User: Which surface of the Campylobacter Panacea domain-containing protein does this nanobody cover?

Target: MTKLEKIMNYIIYSFRDEPLKLGKLKLAKILWFSDRAFMYKYSEALTGLEYIKMQYGPLPKKYEKILKELEIKGVIHIYQSNAYGNDDKKQICFHSLIEPNMNDFKAKEIQIIDEVMARLKDERAVDLSKQTHDKLWDSVNIG

Starting nanobody: DVQLQASGGGSVQAGGSLRLSCVASQNLFRIPVWGWYRQVPGSQRERVALINRYGTVYAGSVEGRFTISRDNAKNSIYLQMNNLKPEDSAVYYCRAFSSPEYWGQGTQVTVSS

The predicted pose of the binder on its target:
């Protein structure tokens, strides 16, 4: 597994008890803000991802391909679930298939990722898109 | 209620073979992704084999020696374990990848020199 794959699996694993809180857009936001915060604080790349600007904020370049490769490799399972009970609306969800080895991470990496996850955990992806440039983005840029 | 039941463990000399079975209830068996894990006391569970919609995946330490398979007619997942080594000694678990996660009861495998 690459560094990026280990980080993505760690995030997905961290939501294992609340998978409906982590869809494709929120996963992308956690990666984006973790990368920005890590670069700001340490002047180092965390994931090395390139991002493209999209309607709902920045998304990793080749995001769908990256996710499919994780599933093919048996790192994650991608499935649909009802986001709001018995509604016909379905949400893409993720299930980690490999427990993360915490020895694969530096303490500073986990501190940044955990802080970003905690800040974004209960936010809806649509609400996060509204906040990307106003509050959380400016906070991440300042430090 | 029948859940996940792992069986087929036991004691064997190095070089030997065992076949583990995991029988699931009909509702659980519809889950498309299944794995076998093992655990030595004091360590985290490690995945040794997975079957998903793309095929099978193995840990490097067991590749070429272990085979995971699925039998829909018997609602069963198997782990064929050949050329067993002392380091394969562990409690083996089957796992259904669902939300919430679902684990089988473990079966002990002991490989002596």
């Amino acid at each position: 597994m690459t560094k990026l794959e280990k980080i993505m699996n760690y995030i997905i694993y961290s939501f294992r008890d609340e998978p409906l809180k982590l869809g494709k857009l929120k996963l992308a936001k956690i990666l984006w803000f973790s990368d920005r915060a890590f670069m700001y604080k340490y002047s180092e790349a965390l994931t090395g991802l390139e991002y493209i600007k999209m309607q709902y904020g920045p998304l990793p370049k080749k995001y769908e391909k990256i996710l499919k490769e994780l599933e093919i490799k048996g790192v994650i399972h991608i499935y649909q679930s009802n986001a709001y009970g018995n509604d016909d609306k379905k949400q893409i969800c993720f299930h980690s298939l490999i427990e993360p080895n915490m020895n694969d991470f530096k303490a500073k990496e986990i501190q940044i990722i955990d802080e970003v996850m905690a800040r974004l955990k209960d936010e809806r992806a649509v609400d996060l898109s509204k906040q990307t440039h106003d509050k959380l983005w400016d906070s991440v840029n300042i430090g | 209620d029948v859940q996940l039941q792992a069986s087929g463990g036991g004691s064997v000399q190095a070089g030997g073979s065992l076949r583990l079975s995991c029988v699931a209830s009909q509702n659980l068996f519809r889950i498309p992704v299944w794995g076998w894990y093992r655990q030595v006391p004091g360590s985290q569970r490690e995945r040794v084999a997975l079957i998903n919609r793309y095929g099978t995946v193995y840990a490097g330490s067991v590749e070429g020696r272990f085979t995971i398979s699925r039998d829909n007619a018997k609602n069963s997942i198997y782990l064929q374990m050949n050329n067993l080594k002392p380091e394969d000694s562990a409690v083996y678990y089957c796992r259904a990848f669902s939300s919430p996660e679902y684990w089988g009861q473990g079966t002990q495998v002991t490989v002596s020199s």

Model: It covers a helix bearing the target's E71 and I72, strands bearing H77 and H95, and loop residues G74, L97 and I98. The binder's CDR2 lies against the helix, CDR1 and CDR3 meet the strands, and framework residues Y37 and R47 hydrogen-bond to the backbone of the loops. Numbering is sequential along each chain, not an antibody scheme. All structures and binding effects here are computed, and none is tested by experiment.

User: The first step is S99→V in the binder's CDR3, where serine only grazes the target's P19 and Y79. True or false: this strengthens predicted binding.

Model: False; predicted binding gets much weaker, and no reliable pose emerges. Such light contacts don't explain the loss, though a branched valine may restrict the loop's shape. The starting design remains the current lead.

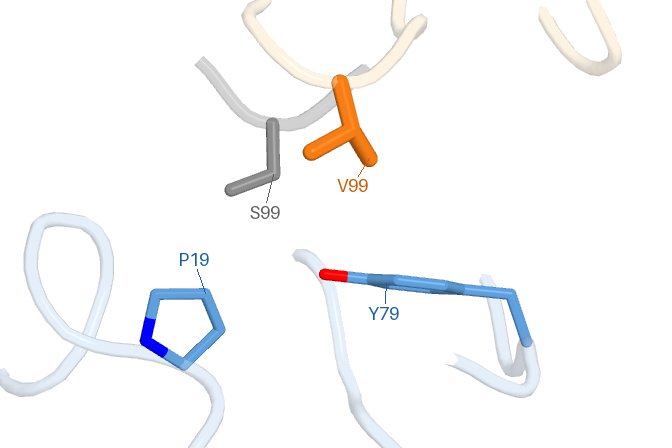
The binder's S99→V beside target P19 and Y79, with the old side chain gray, the new one orange and target residues blue. In every panel, a dashed line is a polar contact in that particular model; some don't hold up in repeat predictions, and the text doesn't count them.

User: In CDR2, N52 hydrogen-bonds to the backbone of the target's E71. Would N52→M hurt how the binder sticks?

Model: Yes, it's predicted to hurt badly, leaving the binder's position uncertain. Methionine is longer and cannot donate that hydrogen bond, so it probably removes an anchor on the helix.

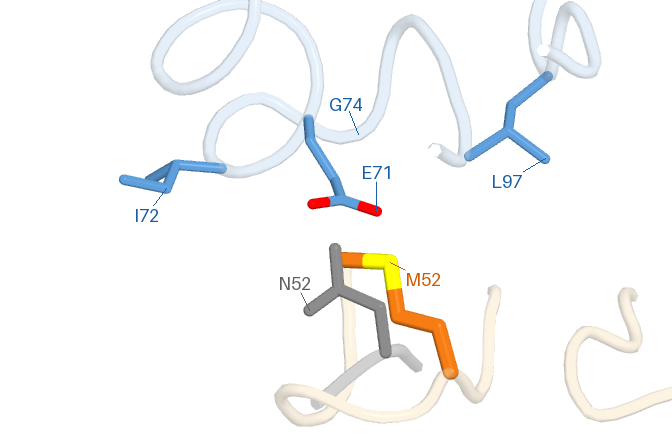
N52→M with target E71, I72, G74 and L97.

User: Nearby, the binder's Y54 rests against the target's E71 and I72. Does Y54→G leave binding unchanged?

Model: No, predicted binding drops sharply, and the model finds no convincing placement. Glycine gives up the whole ring that covers this part of the helix and makes the loop more flexible. Either could contribute.

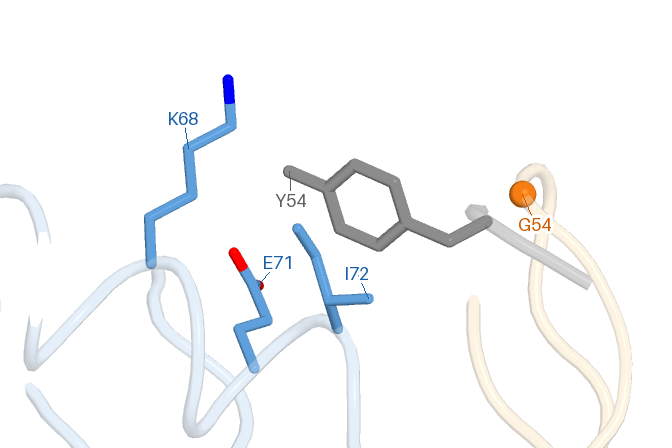
Y54→G overlaid on the earlier pose, with target K68, E71 and I72.

User: V33 in CDR1 sits against the target's H77 and L97. Would V33→S strengthen the grip?

Model: No, it weakens the predicted grip, and no dependable pose results. A small, polar serine is probably a poor replacement for valine's nonpolar surface beside the target's leucine.

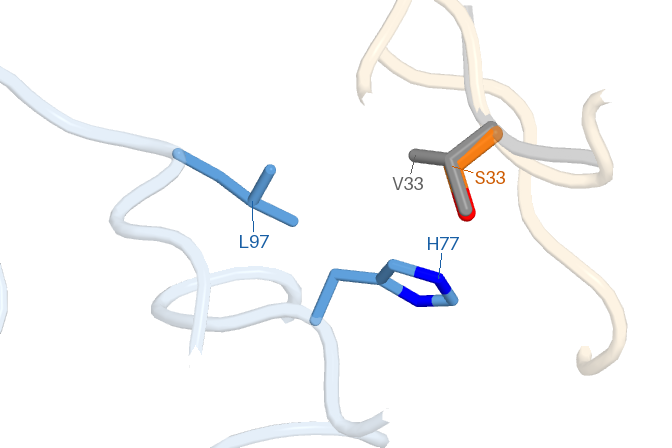
V33→S with target H77 and L97.

User: V57 in CDR2 just brushes the target's I72 and K73. True or false: V57→D improves binding.

Model: False; binding is predicted to be far weaker, with no trustworthy pose. Aspartate might seem a good partner for lysine, but placing a charge beside the target's I72 could cost more than it returns. The faint original contacts don't settle the cause.

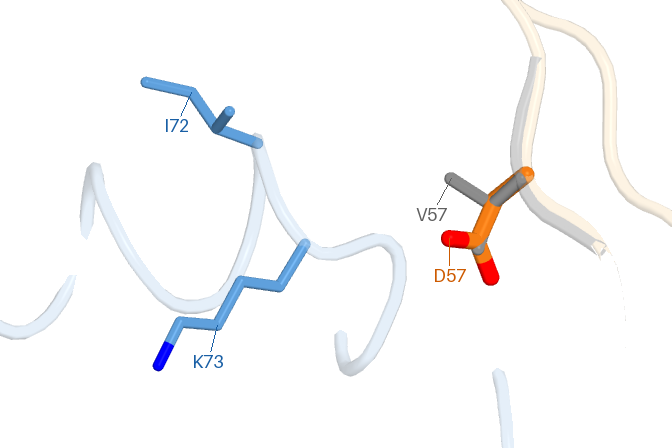
V57→D overlaid on the earlier pose, with target I72 and K73.

User: The binder's R53, in CDR2, forms a salt bridge with the target's E71. Would R53→T hurt?

Model: Yes, the predicted damage is large, and the binder has no clear placement. Threonine has neither arginine's reach nor its positive charge, so losing the salt bridge is the likely cause.

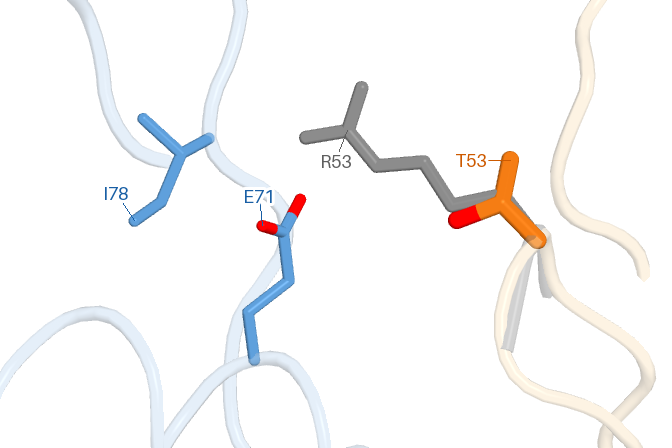
R53→T overlaid on the earlier pose, with target E71 and I78.

User: L50 in CDR2 nestles against the target's G74 and L97. Does L50→A leave binding as it is?

Model: No, computed binding falls steeply, and the pose becomes uncertain. Alanine is still nonpolar, but it is probably too short to fill the space between those loop residues. The starting design is still the current lead.

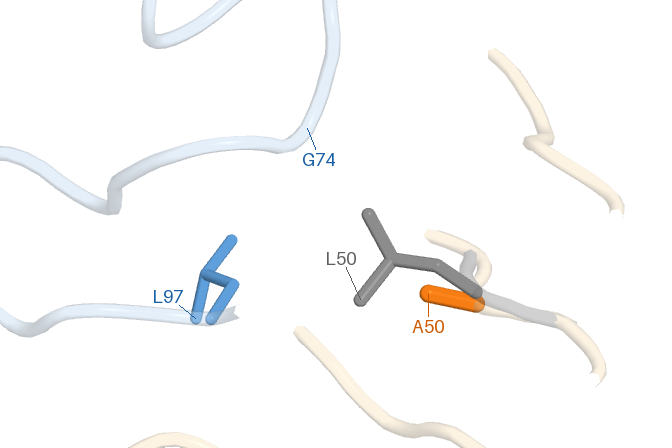
L50→A overlaid on the earlier pose, with target G74 and L97.

User: Back to the binder's S99 and its light touch on the target's P19 and Y79. Would S99→R strengthen the grip?

Model: Yes, it strengthens predicted binding, and this becomes the current lead. Arginine lies against the target's P19 and H95. Its long, flexible chain may reach surface that neither serine nor valine can. The gain comes even though the binder's L50 loses contact with target G74, and its S98 loses a backbone hydrogen bond to target H95.

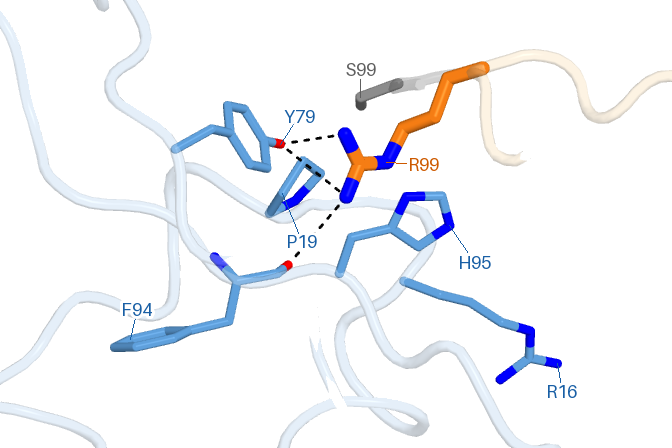
S99→R with target R16, P19, Y79, F94 and H95.

User: The binder's E101, in CDR3, starts out hydrogen-bonded to the target's H95, but only skims it in the current lead. True or false: E101→A strengthens binding.

Model: False; predicted binding gets far weaker, with no reliable pose. That slight contact can't account for it. Glutamate may help support the loop's shape in this design, so it stays.

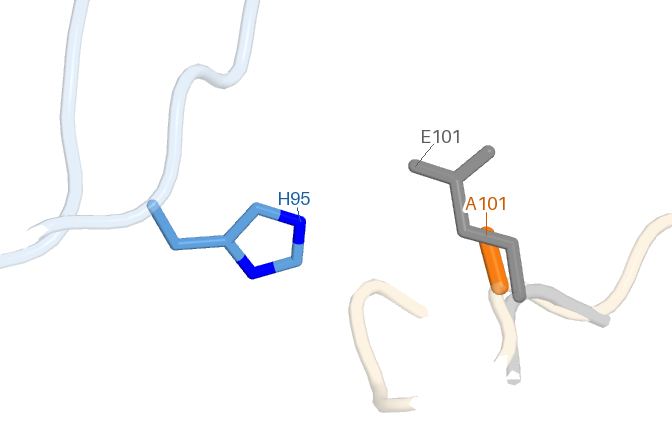
E101→A overlaid on the earlier pose, with target H95.

User: In the current lead, the binder's Y54 covers the target's K68 as well as E71 and I72. Would Y54→W hurt?

Model: Yes, it's expected to hurt greatly, and the model can't place the binder with confidence. Tryptophan is aromatic too, but bulkier and without the hydroxyl. Together with the glycine result, this suggests that the site needs a particular fit.

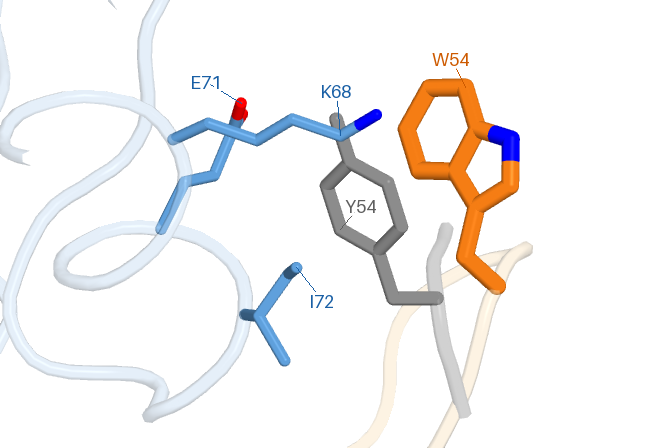
Y54→W overlaid on the earlier pose, with target K68, E71 and I72.

User: The binder's P100, in CDR3, makes no consistent contact with the target. Does P100→G leave binding unchanged?

Model: No, predicted binding goes up, and the edit joins S99→R in the current lead. Glycine itself only grazes the target's H95. Elsewhere, the binder's P32 now leans on target H77, and its framework Q44 hydrogen-bonds to the backbone of the target's own P100. Removing a rigid proline may let CDR3 relax and the whole binder settle more closely.

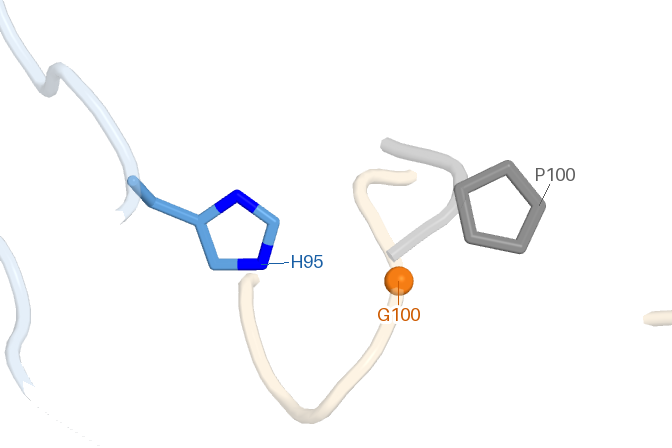
P100→G with target H95, the old binder overlaid on the new pose.

User: F97 in CDR3 presses on the target's H95 and L97. Would F97→Y tighten the grip?

Model: No, the modelled grip weakens, so phenylalanine stays. Tyrosine keeps the contact with target H95 but loses L97, and a hydrogen bond that the current lead makes from binder Y54 to target E71 also disappears. The added hydroxyl may sit poorly in this largely nonpolar spot and shift the ring.

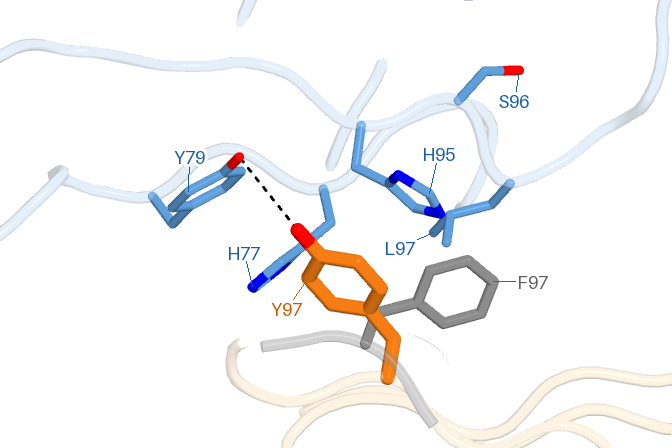
F97→Y with target H77, Y79, H95, S96 and L97.

User: So the binder's Y54 now hydrogen-bonds to the target's E71 while lying across K68, E71 and I72. True or false: Y54→L strengthens binding.

Model: False; predicted binding is much weaker, and no convincing pose remains. Leucine offers nonpolar bulk but no flat ring or hydroxyl. Since glycine and tryptophan also fare badly, tyrosine's combination of shape and polar tip seems to be what suits this helix.

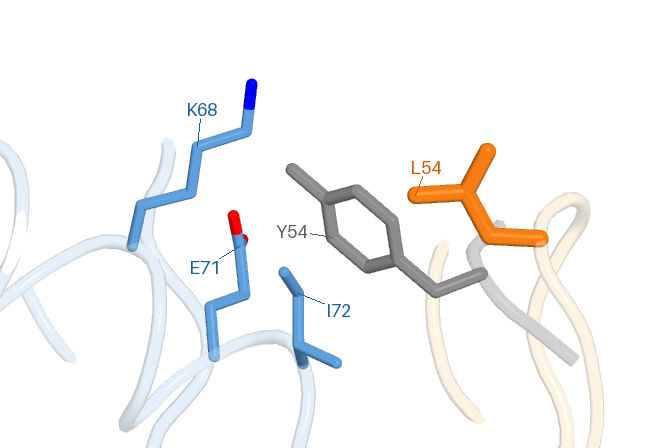
Y54→L overlaid on the earlier pose, with target K68, E71 and I72.

User: The binder's E101 still only skims the target's H95, and now has glycine beside it. Would E101→A hurt here?

Model: No, it's predicted to help, actually, and it enters the current lead. Alanine touches H95 just as lightly, so contacts don't explain the gain. The only sequence difference from the earlier attempt is P100→G, which suggests that the more flexible loop does better without the glutamate. The same edit can have opposite predicted effects depending on its neighbors.

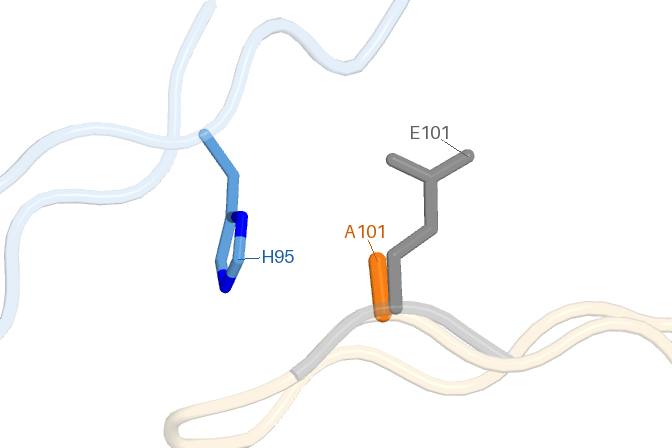
E101→A with target H95.

User: With those CDR3 edits in place, the binder's V33 still sits against the target's H77 and L97. Does V33→S leave binding unchanged?

Model: No, predicted binding goes down a long way, so valine stays. Serine loses target L97 and hardly reaches H77. The binder's F97 and A101 gain contacts with target H77 and H95 respectively, and its S98 switches a backbone hydrogen bond from H95 to H77, while its Y54 lets go of target K68. That rearrangement apparently can't make up for valine's nonpolar fit.

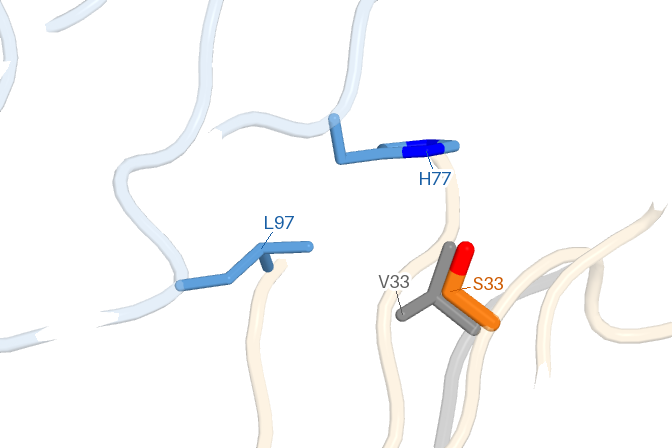
V33→S with target H77 and L97.

User: The binder's L50 again meets both G74 and L97 of the target in the current lead. Would L50→F strengthen the grip?

Model: No, it greatly weakens the predicted grip. Phenylalanine touches the same two residues, so the contacts alone don't show why. With alanine also faring badly, the space probably suits leucine's size and shape better than a short side chain or a rigid ring.

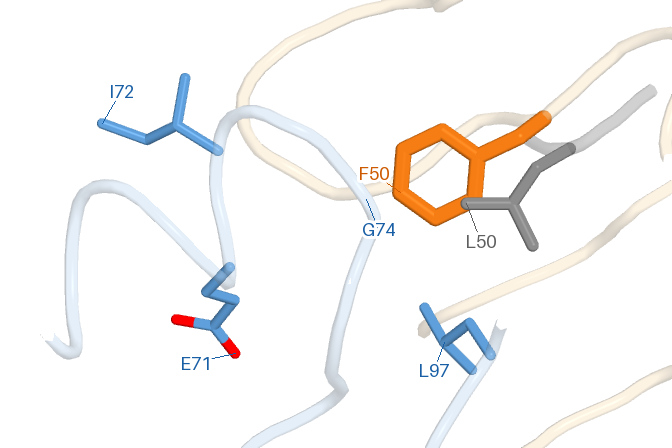
L50→F with target E71, I72, G74 and L97.

User: Which design comes out best overall?

Model: The one carrying S99→R, P100→G and E101→A. It is predicted to bind far better than the starting nanobody, with a confidently modelled interface.

Final nanobody: DVQLQASGGGSVQAGGSLRLSCVASQNLFRIPVWGWYRQVPGSQRERVALINRYGTVYAGSVEGRFTISRDNAKNSIYLQMNNLKPEDSAVYYCRAFSRGAYWGQGTQVTVSS

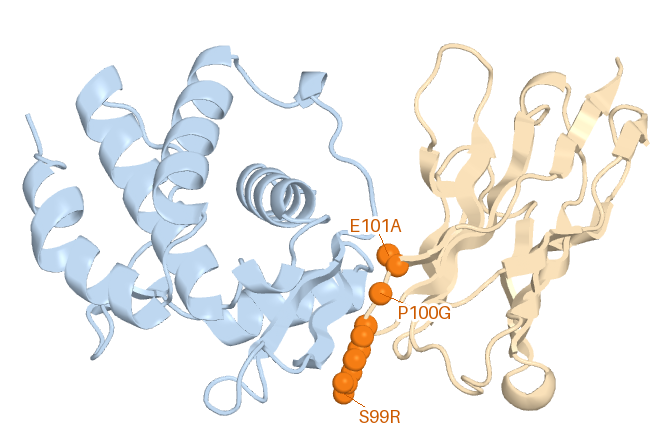
The whole final complex, with the target pale blue, the binder pale orange and the side chains that differ from the start as orange spheres.

User: What does this target want from a binder?

Model: Along the target's helix, the predictions favor keeping the binder's N52 to bond with the backbone of E71, R53 to pair with its charge, and Y54 to cover K68, E71 and I72. Around the target's L97, they favor closely fitting nonpolar side chains: the binder's V33, L50 and F97. Framework Y37 and R47 keep their hydrogen bonds to the target's backbone, though no step tests them.

In CDR3, the predictions favor a long arginine at 99, which in the final model lies against the target's Y79 and hydrogen-bonds to Y79 and Q80. They also favor a flexible glycine at 100, and alanine at 101 once that glycine is present. They argue against adding hydroxyls at binder positions 33 and 97, shrinking or enlarging 50, replacing the polar partners at 52 to 54, and putting aspartate at 57 or valine at 99.